# Modifying a nanobody against ferredoxin

Target, ferredoxin: MGKYKLEHDRPNCIGCGACAAVCPEFWEMVEDGKSDIKGAPTRSDHWQEAEFDEKDFEGNKEAADACPVNVIHITNKETGEKVI

Starting nanobody (numbered sequentially, not by an antibody scheme): QVQLQESGGGLVQAGGSLRLSCAASGGDTDFKAMAWFRQAPGKAREFAAGISKFGRLIDYEDSVKGRFTISRDNAKNTMYLQMNSLKPEDTAVYYCAADHFFDYLGRRPDEGYAYWGKGTQVTVSS

The two are predicted to dock like this:
Amino acid sequence: MGKYKLEHDRPNCIGCGACAAVCPEFWEMVEDGKSDIKGAPTRSDHWQEAEFDEKDFEGNKEAADACPVNVIHITNKETGEKVI
Amino acid sequence: QVQLQESGGGLVQAGGSLRLSCAASGGDTDFKAMAWFRQAPGKAREFAAGISKFGRLIDYEDSVKGRFTISRDNAKNTMYLQMNSLKPEDTAVYYCAADHFFDYLGRRPDEGYAYWGKGTQVTVSS
């Protein structure tokens, strides 16, 4: 059970590759030219969702910061704070 | 007002080492990108090394790879440049640069940094 919720607005991903370069532990580029959160289920709205713990915060935060279209979101599940 | 203050420059023999520091203060110091640029006498200012907020993206100009190491201590709002195996060609004024945005798939040009220090002189004698 992770402390943070990681969300990817995949429909609006442009495939820049920054997230996979920054945080290959969680992110990969796939054949349609977009990125995926590795192993994450796809929601009915075609977003992807995963959880991660504090040790992975810096990598995922930097992946989100690097996204030119801001489609990566992080929420602190304990406080409800939308980090990004 | 954000201020960047470089320190650690000086005169050193070829083969020696120096460690530069860039302390940030005054205002919003949450920089997502920081870099060192250098300007040798009679030359344009050029990128030397860059680092993202958490250090997951680090880039070096080819002539300094393997000799220079960039790092950040975000708790101290300070960026560092460890310079080893110094050569006379490394003689330059070294500038700290910073920006609040990080949207980068490679080296950032100097036009992409909003904040600059005044520079610190590094002189490498033969």

All structures and binding effects here are model predictions, so experiments could show something different.

## Step 1

The binder's Phe54 to Lys, in CDR2. The starting design has no reliable pose, so the phenylalanine has no known contacts. Predicted affinity is lower, and the start remains the current lead. The variant has no reliable pose either, leaving the cause open.

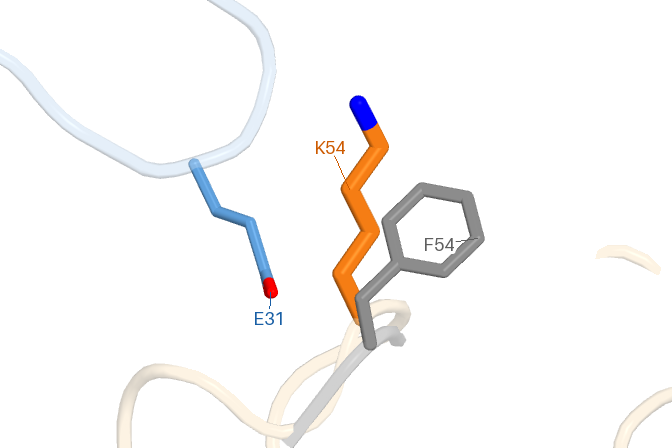
Phe54 to Lys near target Glu31, with the old side chain gray, the new one orange and target residues blue. Only one of the repeated predictions is pictured each time, with dashes for its possible hydrogen bonds; the discussion ignores those that don't recur across predictions.

## Step 2

Ser52 to Lys in the binder's CDR2 and Leu105 to Pro in CDR3, neither with established contacts. The pair comes out behind in the prediction and is dropped. Lysine adds bulk and charge while proline restricts the backbone, but with no dependable pose, neither can be singled out.

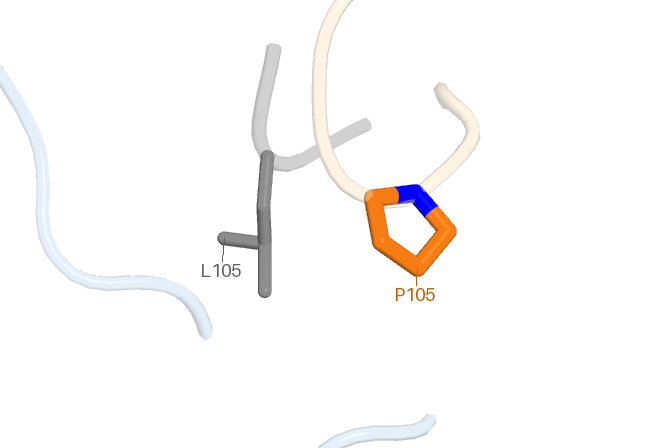
Leu105 to Pro, with no target residue close enough to draw.

## Step 3

The binder's Phe54 to Tyr adds a hydroxyl to a ring with no known partners. This is predicted to improve binding and becomes the current lead.

A credible pose now appears. Tyr54 lies against target Glu58, Lys61 and Glu62, and its backbone hydrogen bonds to Glu62. Tyrosine plausibly suits this charged helical surface because its ring can cover the side chains' carbon segments while its polar tip tolerates water.

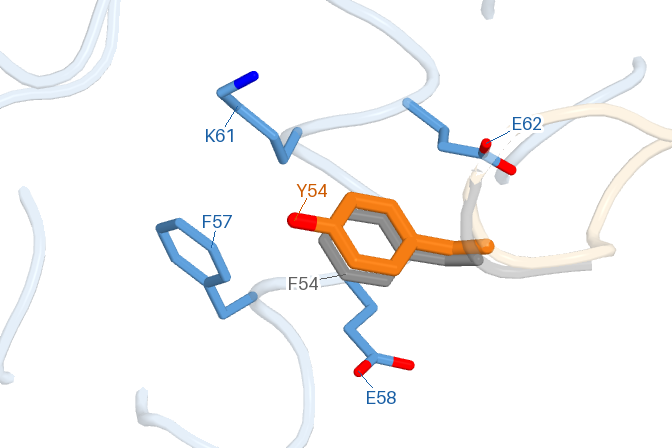
Phe54 to Tyr with target Phe57, Glu58, Lys61 and Glu62.

## Step 4

Phe102 to Asp replaces a CDR3 ring resting on target Ala66. Predicted affinity is much lower, so Phe102 stays. The pose becomes uncertain, probably because nonpolar packing is lost and a negative charge arrives near the target's acidic Glu62 and Asp65.

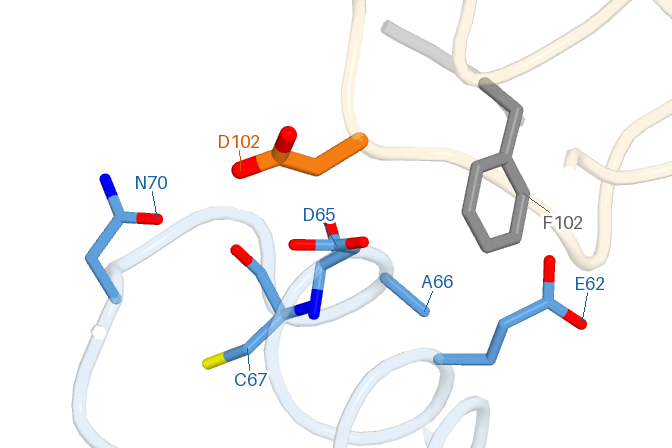
Phe102 to Asp on the earlier pose, with target Glu62, Asp65 and Ala66.

## Step 5

Leu57 to Phe enlarges a CDR2 side chain that contacts target Val22. The replacement is predicted to impair binding and is not kept. No reliable pose results; the rigid ring may fit this spot less easily than leucine.

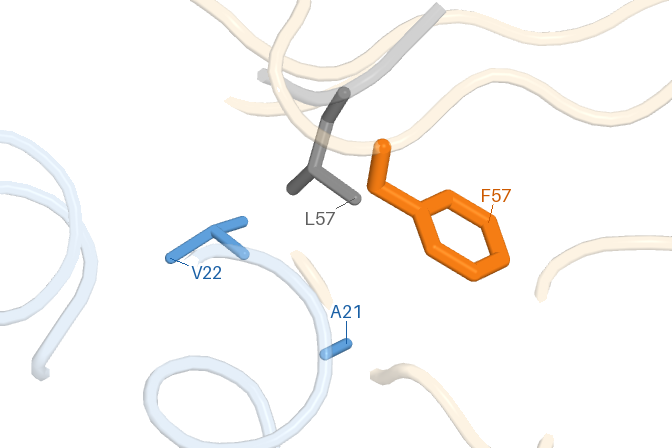
Leu57 to Phe with target Ala21 and Val22.

## Step 6

Phe101 to Tyr and Tyr104 to Asn, both in CDR3. Phe101 has no consistent target contact, while Tyr104 leans on target Ala18. The variant comes out far behind in the prediction, lacks a dependable pose and is discarded. Losing the Ala18 contact might matter, but this step cannot separate the two replacements.

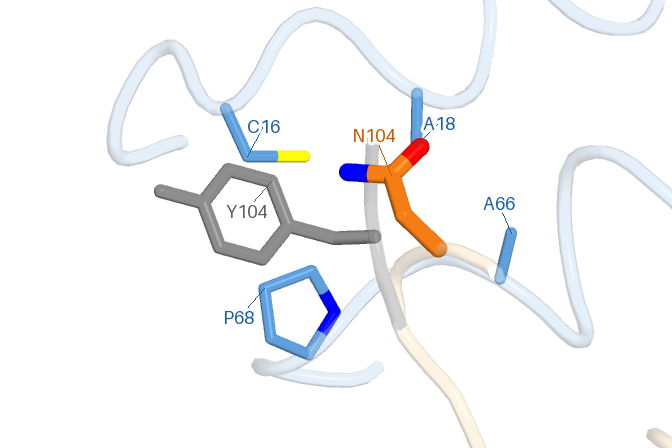
Tyr104 to Asn with target Cys16, Ala18, Ala66 and Pro68.

## Step 7

The binder's Tyr54 to Ser removes the ring lying across target Glu58, Lys61 and Glu62. Predicted affinity is far lower, and Tyr54 is retained. The model no longer settles on a pose, suggesting that a hydroxyl is not enough without the ring's broad surface.

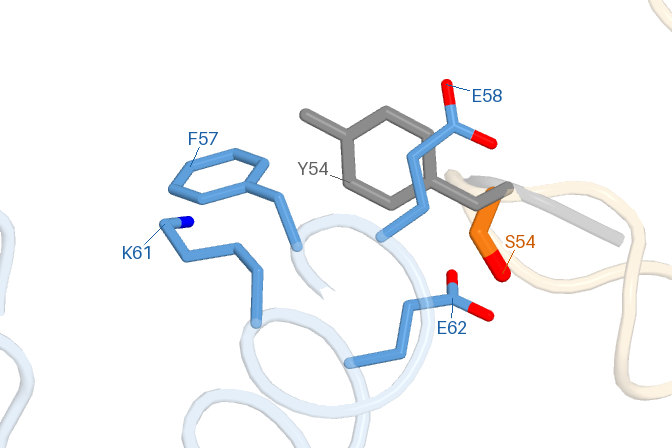
Tyr54 to Ser on the earlier pose, with target Glu58, Lys61 and Glu62.

## Step 8

Tyr54 to Leu puts an aliphatic side chain at that same three-residue patch. It is predicted to impair binding severely, so the current lead stands. There is no trustworthy pose. Hydrophobic bulk apparently cannot substitute for a flat ring with a polar end.

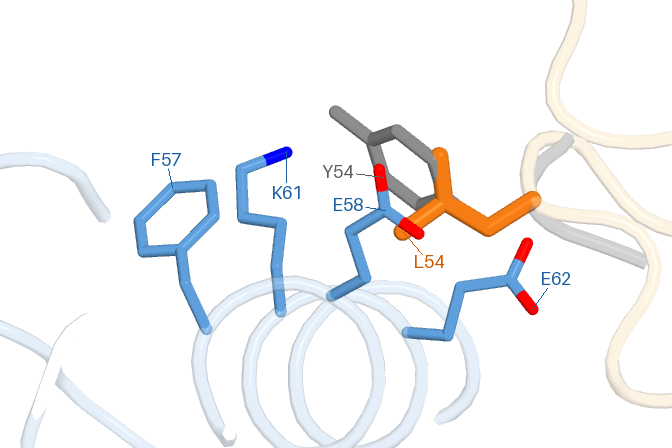
Tyr54 to Leu on the earlier pose, with target Glu58, Lys61 and Glu62.

## Step 9

Ser52 to Trp replaces a small CDR2 residue that hydrogen bonds to target Glu62. The variant falls far behind in the prediction and is set aside. Its placement is uncertain, but tryptophan likely crowds the interface as well as removing serine's bond.

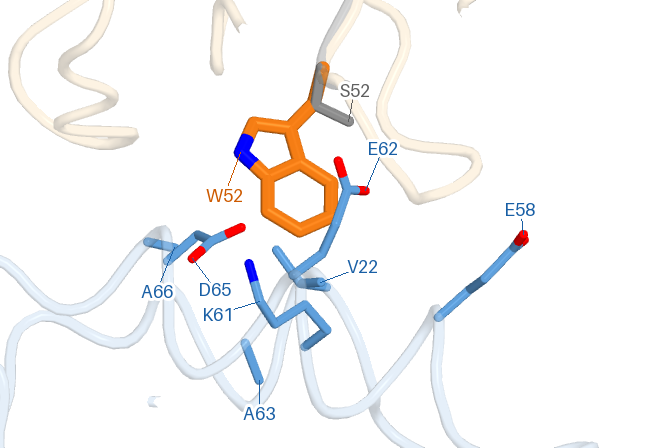
Ser52 to Trp on the earlier pose, with target Val22, Lys61, Glu62 and Asp65.

## Step 10

The binder's Leu57 to Phe and Asp103 to Asn. Leu57 contacts target Val22; Asp103, in CDR3, has no stable partner. Predicted affinity is lower, and neither is kept. The pose is unreliable, as with Phe57 alone, so neutralizing Asp103 does not appear to rescue that replacement.

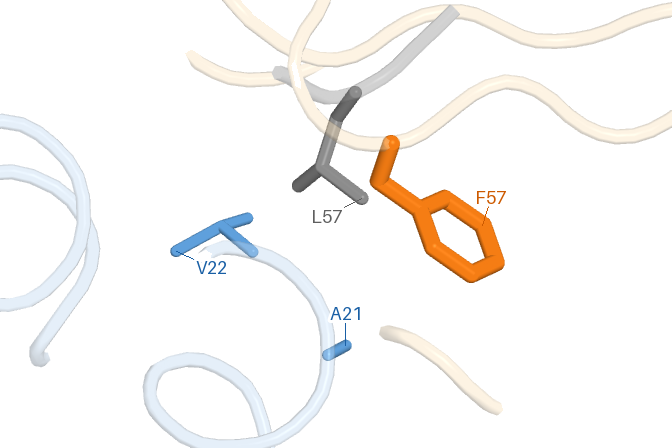
Leu57 to Phe with target Ala21 and Val22.

## Step 11

Tyr54 to Asn and Arg56 to Phe, both in CDR2. Tyr54 covers target Glu58, Lys61 and Glu62. Arg56 packs against target Val22, Gly59 and Glu62, forms a salt bridge with Glu25, and hydrogen bonds to Val22's backbone and, through its own backbone, to Glu62.

The pair is predicted to impair binding greatly and is dropped. No credible pose survives. Removing two well-connected side chains is the likely cause, though their shares are unknown.

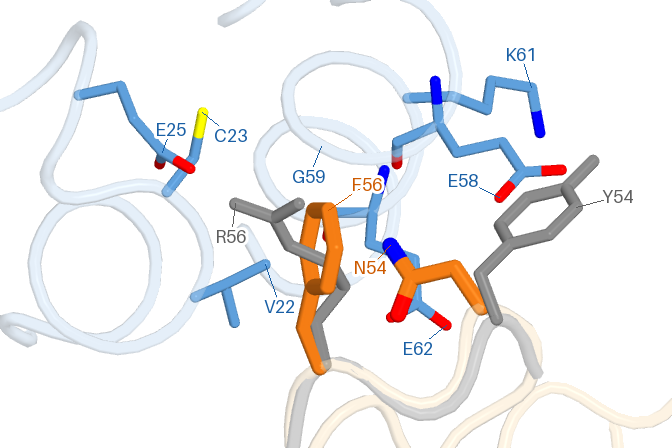
Tyr54 to Asn and Arg56 to Phe on the earlier pose, with target Val22, Glu25, Glu58, Lys61 and Glu62.

## Step 12

The binder's Tyr54 to Ile tries a beta-branched side chain where the ring meets target Glu58, Lys61 and Glu62. Predicted affinity is much lower, and tyrosine stays. The pose is again undefined; like leucine, isoleucine probably has the wrong shape and polarity for this patch.

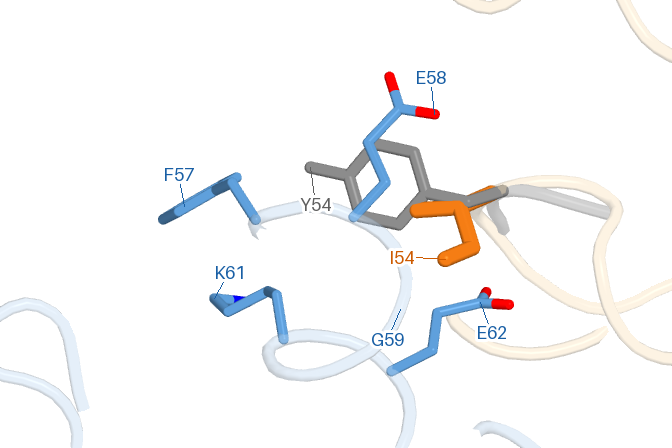
Tyr54 to Ile on the earlier pose, with target Glu58, Lys61 and Glu62.

## Step 13

Asp103 to Met and Tyr104 to Asn, in CDR3. Asp103 has no stable partner, and Tyr104 rests on target Ala18. Together they come out ahead in the prediction and enter the current lead.

Met103 now packs against target Pro68, while Asn104 makes no lasting contact. A new nonpolar contact and one less negative charge facing an acidic target could both help, but neither replacement is isolated. The Ala18 contact is evidently dispensable in this combination.

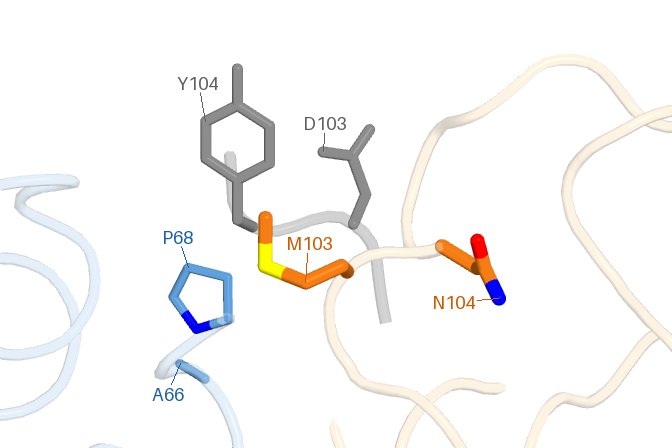
Asp103 to Met and Tyr104 to Asn with target Ala66 and Pro68.

## Step 14

The binder's Leu57 to Phe, now that the leucine only grazes target Val22 and Glu62. Predicted affinity is essentially unchanged, and the current lead keeps Leu57.

Phe57 reaches target Ala21, binder Lys53 gains a salt bridge to target Asp65, and binder Phe102 picks up target Ala18. The binder's Lys32 escapes the like charge of target Lys61, but its Asp30 approaches target Asp65, and its Tyr54 loses target Glu58 and Lys61. Gains and losses may roughly cancel.

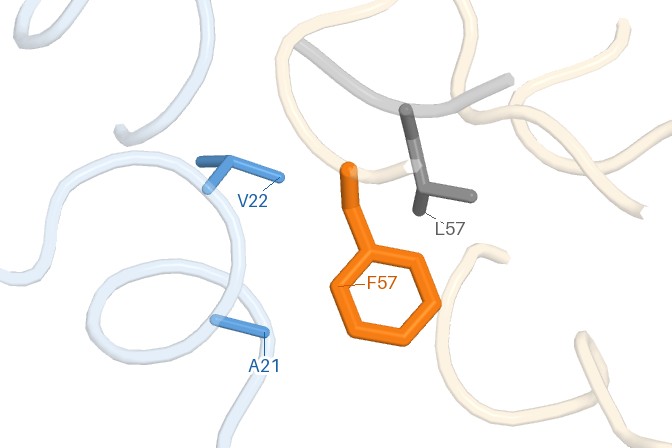
Leu57 to Phe with target Ala21 and Val22.

## Step 15

Ala33 to Ile in CDR1 and Asn104 to Phe in CDR3. Neither original residue consistently touches the target. The pair is predicted to impair binding sharply and is discarded. Contacts offer no explanation, and the pose is uncertain; either larger side chain might disturb the binder's own loops.

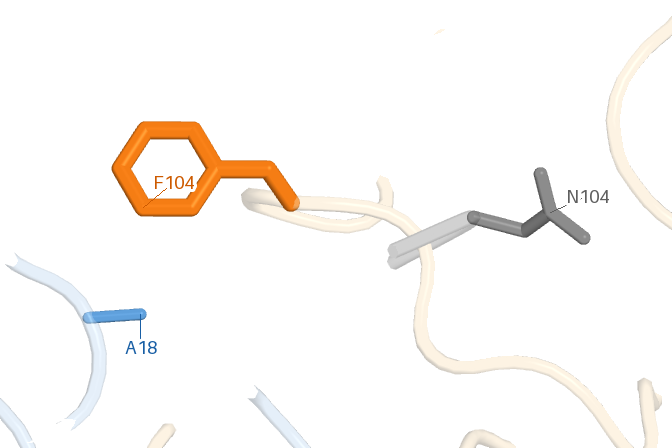
Asn104 to Phe on the earlier pose, with target Ala18.

## Step 16

Arg56 to Lys and Leu57 to Asn, in CDR2. Arg56 engages target Val22, Glu25, Gly59 and Glu62, whereas Leu57 only brushes Val22 and Glu62. This variant lands far behind in the prediction and is not kept.

It has no dependable pose. Lysine preserves the charge but lacks arginine's flat group of hydrogen bond donors, which may be needed to hold both Glu25 and the Val22 backbone on the target. Asn57 could also contribute.

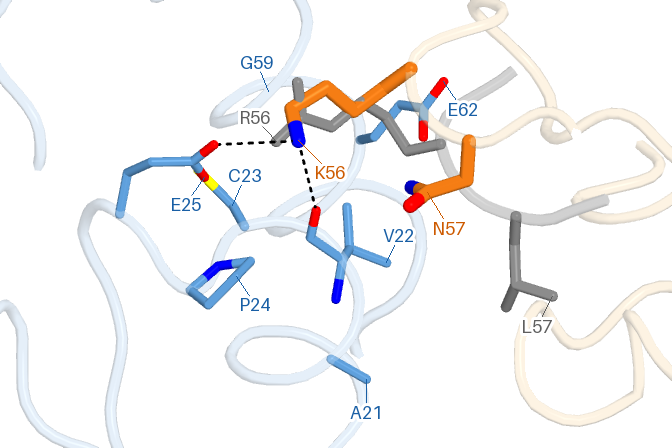
Arg56 to Lys and Leu57 to Asn with target Val22, Glu25, Gly59 and Glu62.

## Step 17

Phe101 to Tyr adds a hydroxyl to a CDR3 residue with no consistent target contact. Predicted affinity is much higher, making this the current lead.

Tyr101 has no stable target partner either, so contacts do not explain the gain; it may help shape the loop. Tyr101 and Asn104 fared poorly in step 6, when the binder still had Asp103, suggesting that their effect depends on the residue at 103.

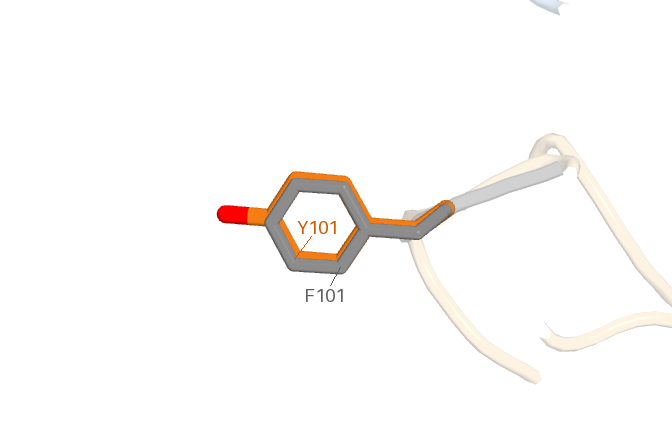
Phe101 to Tyr, with no target residue close enough to draw.

## Step 18

Leu57 to Phe in the binder carrying Tyr101, where the leucine just skims target Glu62. The replacement comes out far behind in the prediction, so Leu57 stays.

Phe57 meets target Ala21, and binder Phe102 gains target Ala18 and Ala21. Binder Lys53 trades its proximity to target Lys61 for a salt bridge with target Asp65. However, binder Tyr54 loses target Glu58 and Lys61. That may be costly, but it also happened in step 14 without a net predicted penalty, so it is not the whole explanation.

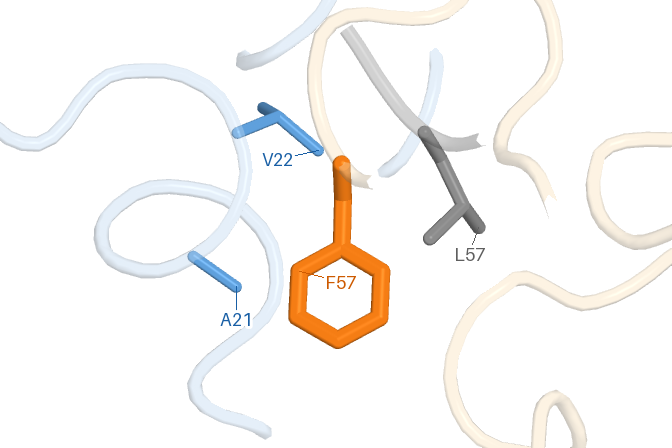
Leu57 to Phe with target Ala21 and Val22.

## Step 19

The binder's Ser52 to Gly removes the side chain that hydrogen bonds to target Glu62. Predicted affinity is far lower, and serine is retained. The pose becomes unreliable. Since shrinking and enlarging this residue both fare badly, its small hydroxyl-bearing side chain probably matters, though glycine may also loosen the loop.

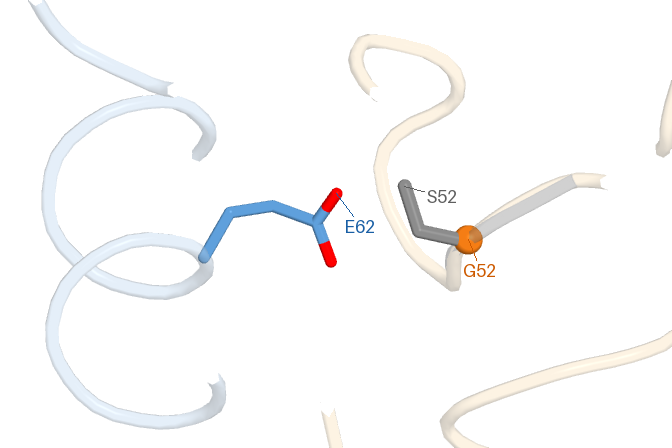
Ser52 to Gly on the earlier pose, with target Glu62.

## The final design and what the target favors

The best design overall comes from step 17 and carries Phe54 to Tyr, Phe101 to Tyr, Asp103 to Met and Tyr104 to Asn. It is far ahead of the start in the prediction, with a moderately confident interface.

Final sequence: QVQLQESGGGLVQAGGSLRLSCAASGGDTDFKAMAWFRQAPGKAREFAAGISKYGRLIDYEDSVKGRFTISRDNAKNTMYLQMNSLKPEDTAVYYCAADHYFMNLGRRPDEGYAYWGKGTQVTVSS

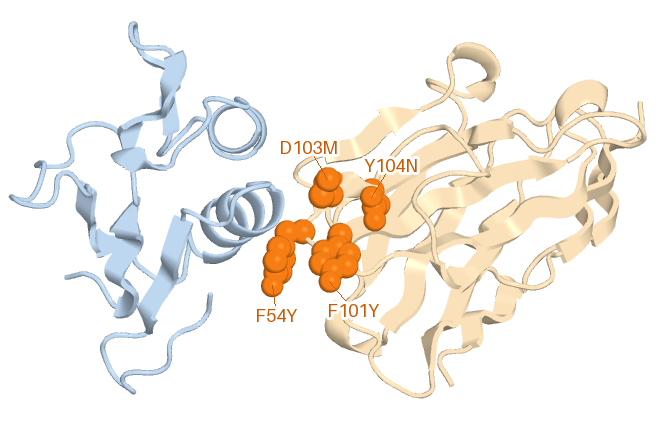
The final complex, with the target pale blue, the binder pale orange and the changed side chains as orange spheres.

The predictions favor a binder centered on the target's helical Glu62, with CDR2 supplying most contacts. Position 52 prefers a small hydrogen bond donor, serine. Position 54 prefers tyrosine, spread over target Glu58, Lys61 and Glu62. Arginine at 56 links target Glu25, Val22 and Glu62, although it was only replaced alongside other residues.

In CDR3, nonpolar Phe102 covers target Val22, Glu62, Asp65 and Ala66. Tyr101 is favored in the company of Met103 and Asn104, although none of the three makes a steady target contact in the final model. The binder's Lys32 packs on target Asp65 and its Lys53 backbone bonds to target Glu62, but both sit near the like-charged target Lys61, and neither was varied.

The predictions argue against small or aliphatic residues or lysine at binder position 54, glycine or tryptophan at 52, and aspartate at 102. They also discourage phenylalanine at 57, which never improves predicted binding even when it brings new contacts.